Target, a plant small ubiquitin-related modifier (SUMO): MTNLPSAATTPVVEKKPAVHESSHVNLKVKSQDGTETPFKIKWTSPLEVLMREYCTQMSLELNSIVFLLDGRPIRAHQTPDQLEMEDGDLIDAMLHQTGGAII

Starting binder, a 126-residue nanobody: EVQLVESGGGLVQAGDSLRLSCTASGRTLSIYLTAWFRQAPGKEREFVSVIRASRGYTDYADSVRGRFSISADSAKNTVYLQMNSLKPEDTAVYYCAVDGYIIAADDIGFDDFDHWGQGTQVTVSS

Modelled complex:
């Protein structure tokens, strides 16, 4: 198990992080109503982890949502590192209405 | 707005127990990292314990491991710190803090907490 530094952890004290210093990247997911929910995820984790957490928090089914970065769909296996994301990047969560378009 | 209110501090004897509470408004604590920190006079604030209740995750500073227990009551939006076998070295102001970001992972890493309570004094006399 990767350790959380249990004994040495204090509020960050004046350290200057390097470019990719934190193991986690801070992201926001914006719903169609404009609400932005802040999430953090490891740089190396597949974004499916974030997609599932978002859907859990919003009581949505994963297959009902398309997640977009800069207007392009994110694939579940892609990581923040692979997409060259940065702290504060915004992911759009869009409802996927496959049934409504047919009727 | 997010507000955190600590309570339960006091003056006790070495070996006694205390239970601290942190109740939040404006944020559901169970899905965020919530932590206890403490600051003794003349010392830097130090980490005590952390919980992410929705994932069953807890951790502790080595100095309190085995003596302190962190828990949550999601219905009351409250996190507790049960402090047993208290020592004079545990004397400090205890602060509750919550992370502003939902962790999207099973393993936990944290850098910073964006909301802090005002603190509750714990004094352990020998």
């Amino acid at each position: 198990m990767t350790n959380l530094p249990s004994a040495a952890t204090t509020p960050v004290v004046e350290k200057k992080p390097a470019v990719h210093e934190s193991s986690h990247v801070n992201l926001k997911v914006k719903s169609q109503d404009g609400t932005e929910t802040p999430f953090k995820i490891k740089w190396t984790s597949p974004l499916e982890v974030l997609m599932r957490e978002y859907c859990t928090q919003m009581s949505l089914e994963l297959n009902s949502i398309v997640f977009l970065l800069d207007g392009r769909p994110i694939r579940a296996h892609q990581t923040p590192d692979q997409l060259e994301m940065e702290d504060g990047d915004l992911i759009d969560a869009m409802l996927h209405q496959t049934g409504g378009a047919i009727i | 707005e997010v507000q955190l209110v600590e309570s339960g501090g006091g003056l006790v004897q070495a070996g006694d127990s205390l239970r601290l509470s942190c109740t939040a408004s404006g944020r559901t604590l169970s899905i965020y990292l919530t932590a206890w920190f403490r600051q003794a006079p003349g010392k830097e604030r130090e980490f005590v314990s952390v919980i992410r209740a929705s994932r069953g995750y807890t951790d502790y500073a080595d100095s309190v491991r085995g003596r302190f227990s962190i828990s949550a009551d999601s219905a009351k939006n409250t996190v507790y710190l049960q402090m047993n076998s208290l020592k004079p070295e545990d004397t400090a102001v205890y602060y509750c803090a919550v992370d502003g970001y939902i962790i999207a992972a099973d393993d936990i890493g944290f850098d910073d907490f964006d909301h802090w309570g005002q603190g509750t004094q714990v004094t352990v006399s020998s």

The site lay where the target's sheet meets a helix. The strands supplied H24, N26 and the run T37, P38, F39, K40, I41, K42, while the helix supplied V49, L50, R52, E53, T56 and Q57, with S59 in the loop beyond. Numbering is sequential along each chain, not by an antibody scheme. All structures and binding changes described here came from computational prediction, and none was observed in an experiment.

Each mutant was built on the best design so far and compared with it. At first that was the starting nanobody, for which no reliable binding position was predicted.

The first mutant carried Y32K in CDR1, and computed binding went down. An aromatic ring had given way to a flexible, positively charged side chain, but neither version had a dependable pose, so no contact could account for the drop. Y32 stayed.

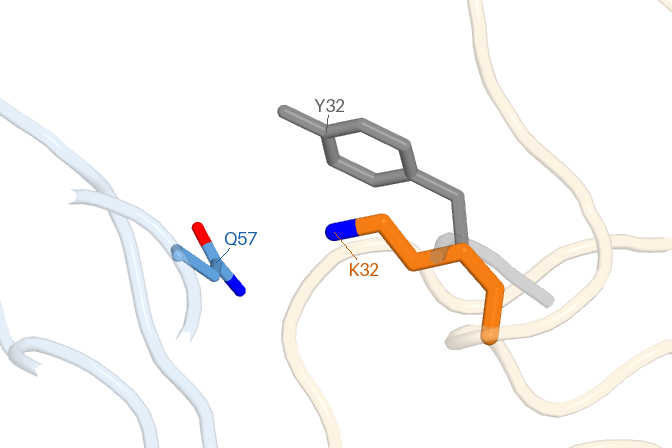
Y32K near target Q57, with the old side chain in gray, the new one in orange and the target in blue. The close-ups each come from a single predicted structure, whose polar contacts are dashed; the text follows the consensus of the predictions, so the two can differ.

I102R, in CDR3, was expected to hurt. It put a long, charged side chain in place of a compact hydrophobic one. With the complex uncertain before and after, the cause was unclear, and I102 was kept.

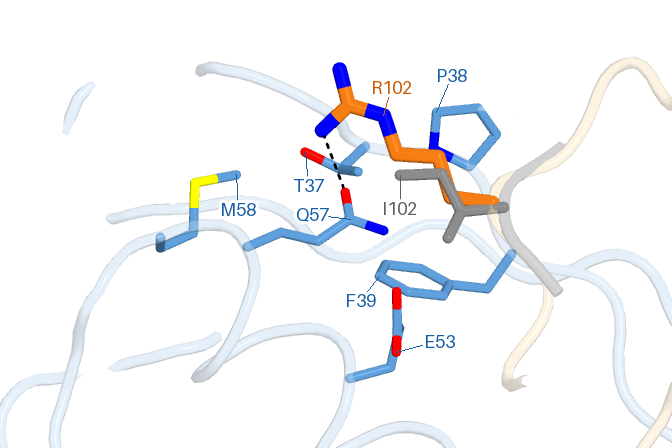
I102R with target T37, P38, F39, E53, Q57 and M58.

One position earlier, Y101L lowered computed binding. Leucine is hydrophobic but has neither tyrosine's flat ring nor its hydroxyl. There was still no trustworthy pose to show whether either mattered, and the substitution was dropped.

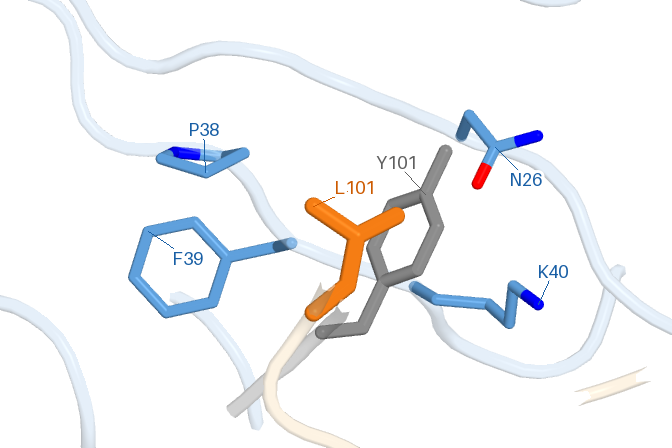
Y101L with target N26, P38, F39 and K40, the old binder superimposed on the new pose.

Y101W, I102L and I103V were made together in CDR3, and computed binding fell. The stretch remained hydrophobic, with a bigger ring, different branching and a shorter side chain, respectively. The binding position stayed unresolved, and the loss could not be assigned to any one substitution. All three were discarded.

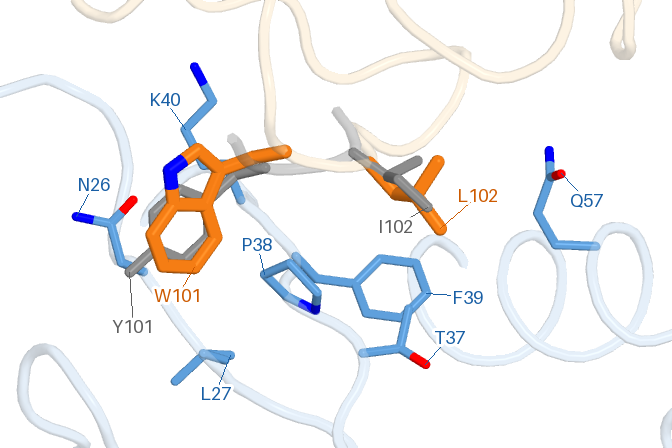
Y101W and I102L with target N26, L27, T37, P38, F39, K40 and Q57.

Further along CDR3, F110M was expected to hurt binding. Methionine is a more flexible nonpolar residue than phenylalanine, but without a credible pose for either, contacts offered no explanation. The starting nanobody remained the best design so far.

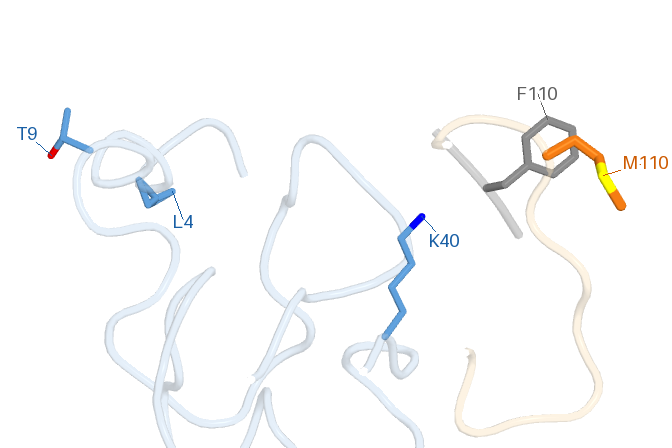
F110M with target L4, T9 and K40.

With G100L in CDR3, computed binding went up sharply. The nanobody now had a defined pose, yet L100 itself only grazed target P38, which seemed too little to explain the gain. Glycine allows a backbone unusual freedom, so leucine may have helped by restricting the loop to shapes that suited the target. In this pose, binder I103 rested against target K40, and binder D99 formed a salt bridge with that same lysine. G100L was carried forward.

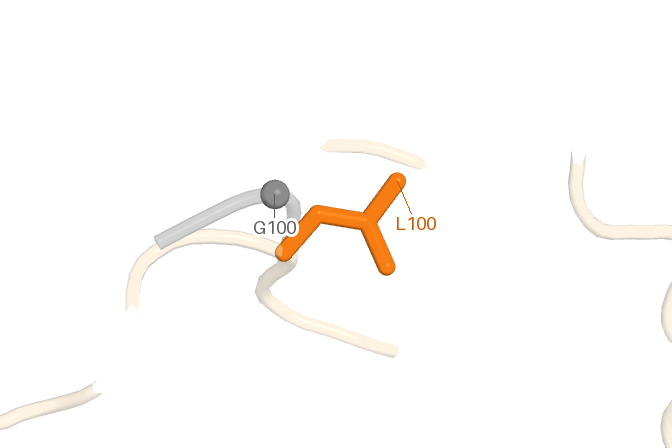
G100L, with no target residue near enough to be drawn.

The next mutant combined Y32K in CDR1, Y57R in CDR2 and I103V in CDR3, and its computed binding went down. K32 lay against target P38, where the tyrosine had made no lasting contact, while binder position 57 stayed out of steady contact with either side chain. V103 only brushed target H24 and K40, in place of isoleucine's firmer packing on K40.

The pose also moved. Binder D112 gained hydrogen bonds to target H24 and K40, but target E53 lost its salt bridge with binder R55 and its packing with binder A104. The new contacts on the strands may not have made up for those lost on the helix, though no single substitution could be blamed. The set was not kept.

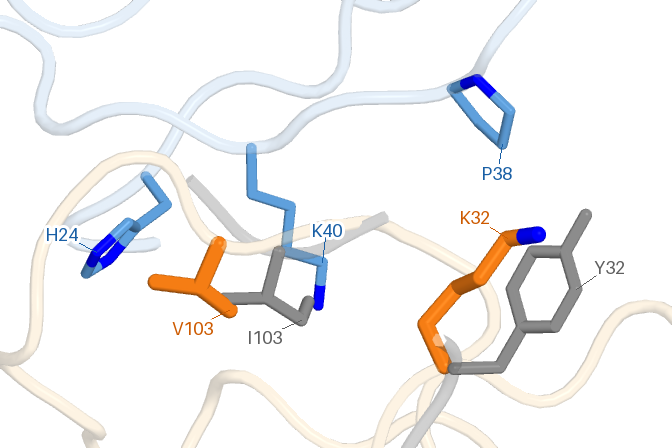
I103V and Y32K with target H24, P38 and K40.

L33V in CDR1, Y57R in CDR2 and D99S in CDR3 were together expected to help a great deal. This time binder R57 formed a salt bridge with target E53 and lay against T56. Arginine suits such a spot, since its charged tip can pair with a carboxylate while its long stem covers a neighboring side chain. Binder position 33 had no steady contact before or after, and S99 gave up aspartate's salt bridge, keeping only a light touch on target K40.

The nanobody shifted as well. Its Y32 settled on target P38, and its S54 and R55 made hydrogen bonds to target Q57 and S59, respectively. Meanwhile, binder R55 and A104 lost their contacts with target E53, and binder D107 lost a salt bridge to target K42. Y57R had also been part of the previous mutant, so the credit belonged to this combination and could not be given to the arginine alone. All three substitutions went into the best design so far.

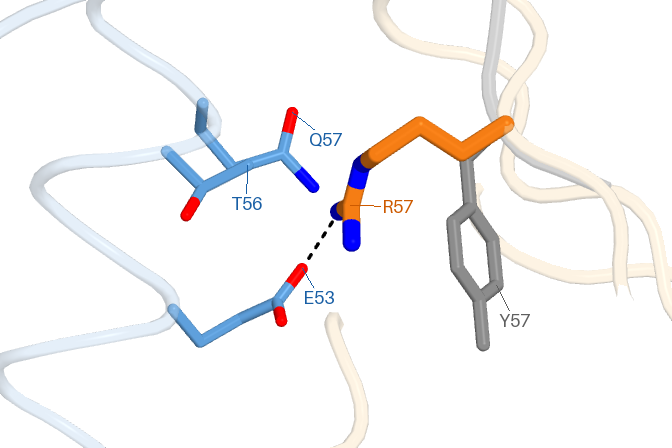
Y57R with target E53, T56 and Q57, the old binder superimposed on the new pose.

On this background, Y32K left computed binding about the same. Lysine lay against target P38 just as tyrosine had, presumably using the nonpolar part of its chain, so the contact did not appear to need a ring. With nothing gained, Y32 was retained.

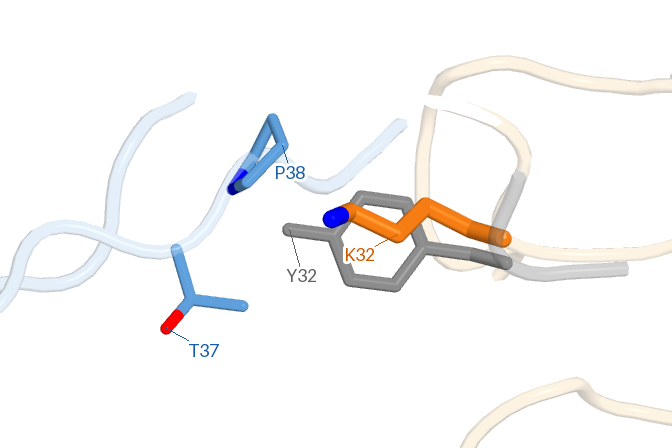
Y32K with target T37 and P38.

I103V on its own sent computed binding down steeply. Isoleucine had packed against target K40, whereas valine, one carbon shorter, hardly reached it. The pose shifted and the losses spread to the helix: binder R52 no longer paired with target E53, binder R57 left target T56, and binder D106 lost its salt bridge to the target's own R52. The fit of I103 against the lysine's hydrocarbon stem probably helped hold the whole nanobody in register, and it stayed.

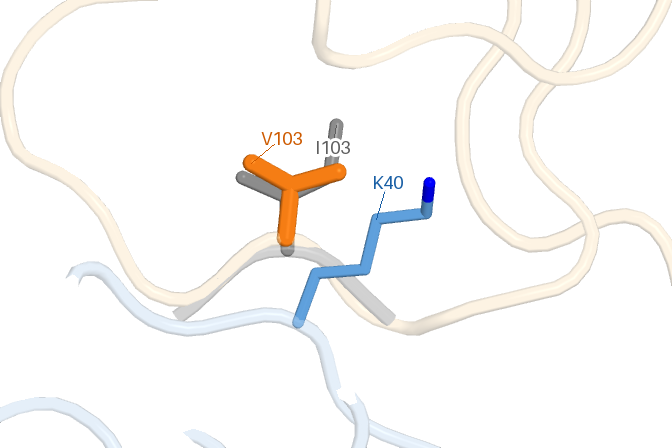
I103V beside target K40.

S54H, in CDR2, was expected to make little difference. Serine had formed a hydrogen bond with target Q57, and histidine bonded to that residue's backbone while also packing against it. One polar contact seemed to stand in for the other, and the extra bulk brought no clear benefit. S54 was left in place.

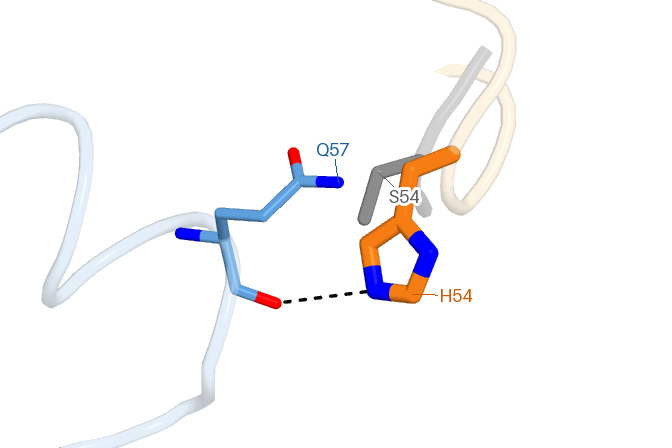
S54H beside target Q57.

When Y101L was tried on the current background, computed binding dropped heavily. Y101 had made a hydrogen bond to target N26 and spread across N26, P38, F39 and K40. With leucine, the complex could no longer be placed reliably. The tyrosine probably served as an anchor, offering both a broad face and a polar tip, so it was preserved.

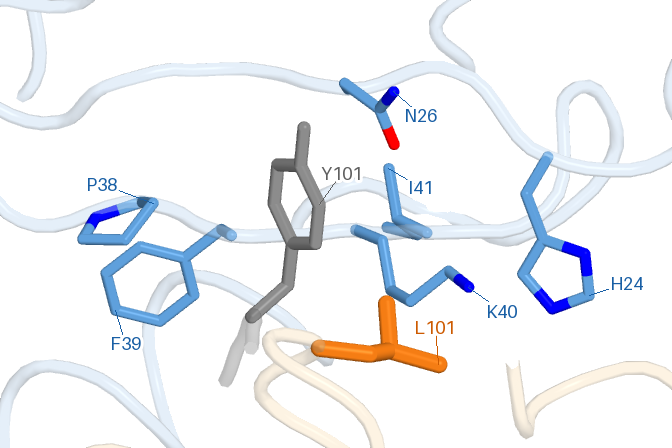
Y101L with target H24, N26, P38, F39, K40 and I41, the mutant superimposed on the earlier design's pose.

I103E was expected to hurt badly. A glutamate next to target K40 might look like a ready salt bridge, but isoleucine's packing was lost and no dependable pose remained. Together with the valine result, this suggested that the position needed nonpolar bulk of sufficient reach, which an opposite charge could not replace. I103 stayed again.

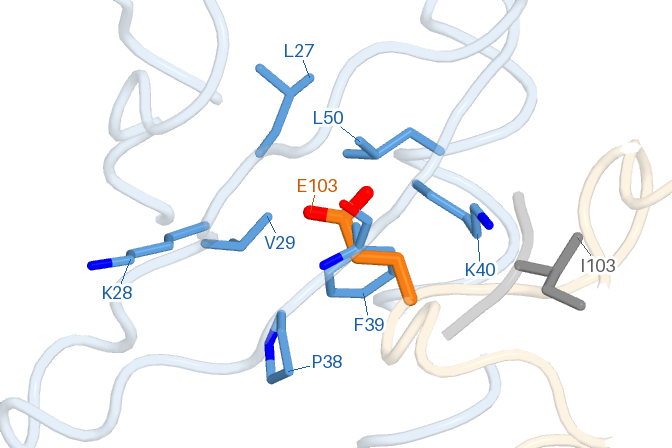
I103E with target L27, K28, V29, P38, F39, K40 and L50, the mutant superimposed on the earlier design's pose.

Computed binding went far down for a mutant with I31L in CDR1 plus A104I and F113P in CDR3. Neither I31 nor F113 had been in steady contact with the target. A104, however, had formed a backbone hydrogen bond with target K40 and nestled against I41, V49 and L50. The mutant had no reliable pose. Isoleucine may have been too large for alanine's niche, or proline may have distorted the loop, but the effects were not separated and none of the three was kept.

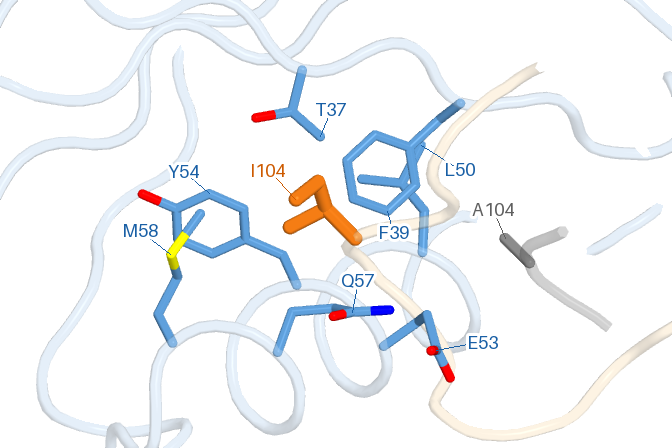
A104I with target T37, F39, L50, E53, Y54, Q57 and M58, the mutant superimposed on the earlier design's pose.

Y101I brought computed binding down, by less than leucine had on the same background. I101 still packed on target P38, F39 and K40, but lost all contact with N26, including the hydrogen bond. Nearby, binder Y32 came off target P38, and binder I102 lost both its packing on T37 and its backbone hydrogen bond to P38. Tyrosine thus appeared to support its neighbors as well, and it was retained. The contacts did not reveal why isoleucine held a pose when leucine had not.

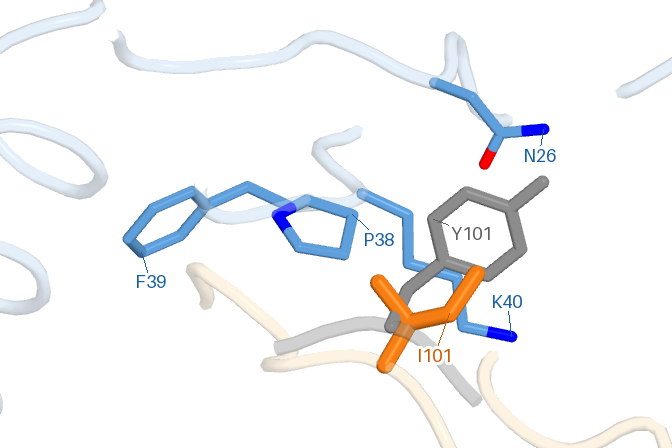
Y101I with target N26, P38, F39 and K40.

A53L, in CDR2, was expected to help. Neither alanine nor leucine made steady contact with the target, so the interface did not explain the gain. The larger side chain may have steadied the loop that presents binder R52, S54, R55 and R57, though that was only a guess. The substitution was kept.

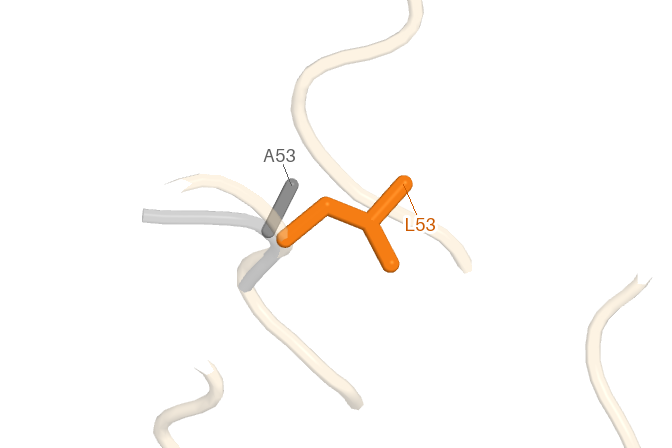
A53L, with no target residue close enough to be drawn.

The best design overall carried L33V, A53L, Y57R, D99S and G100L. Its computed binding was far above that of the start, and its interface was predicted with confidence.

Final sequence: EVQLVESGGGLVQAGDSLRLSCTASGRTLSIYVTAWFRQAPGKEREFVSVIRLSRGRTDYADSVRGRFSISADSAKNTVYLQMNSLKPEDTAVYYCAVSLYIIAADDIGFDDFDHWGQGTQVTVSS

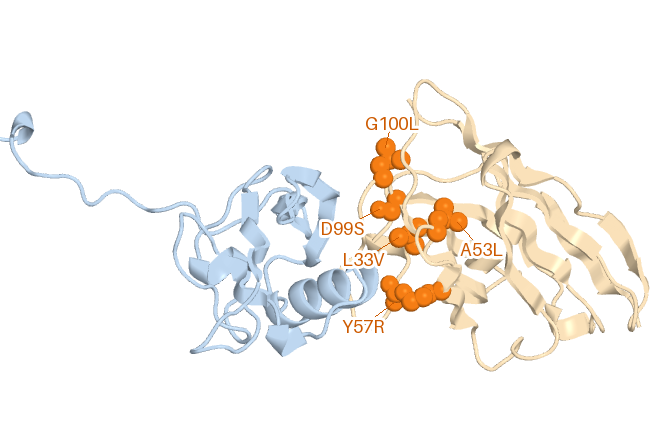
The final complex, with the target in pale blue, the binder in pale orange and the side chains that differ from the start as orange spheres.

The predictions favored a CDR3 laid along the target's strand, with the backbone of binder I102 bonded to target P38 and K40, and that of A104 to K40. Binder position 101 did best with tyrosine, which reached target N26, and position 103 with isoleucine against target K40. Hydrophobic I102 bridged strand and helix, and small A104 fitted against target I41, V49 and L50, although neither was changed alone in a defined pose.

Around that core, the favored design matched charges. Binder R52 and R57 met target E53, while binder D106, D111 and D114 paired with target R52, K42 and K40, respectively. Binder positions 32 and 54 tolerated the alternatives tried in that pose, and leucines at 53 and 100 were expected to help despite little or no target contact. The changes to avoid, by these predictions, were an aliphatic residue at 101, a shorter or charged one at 103, and a return to glycine at 100.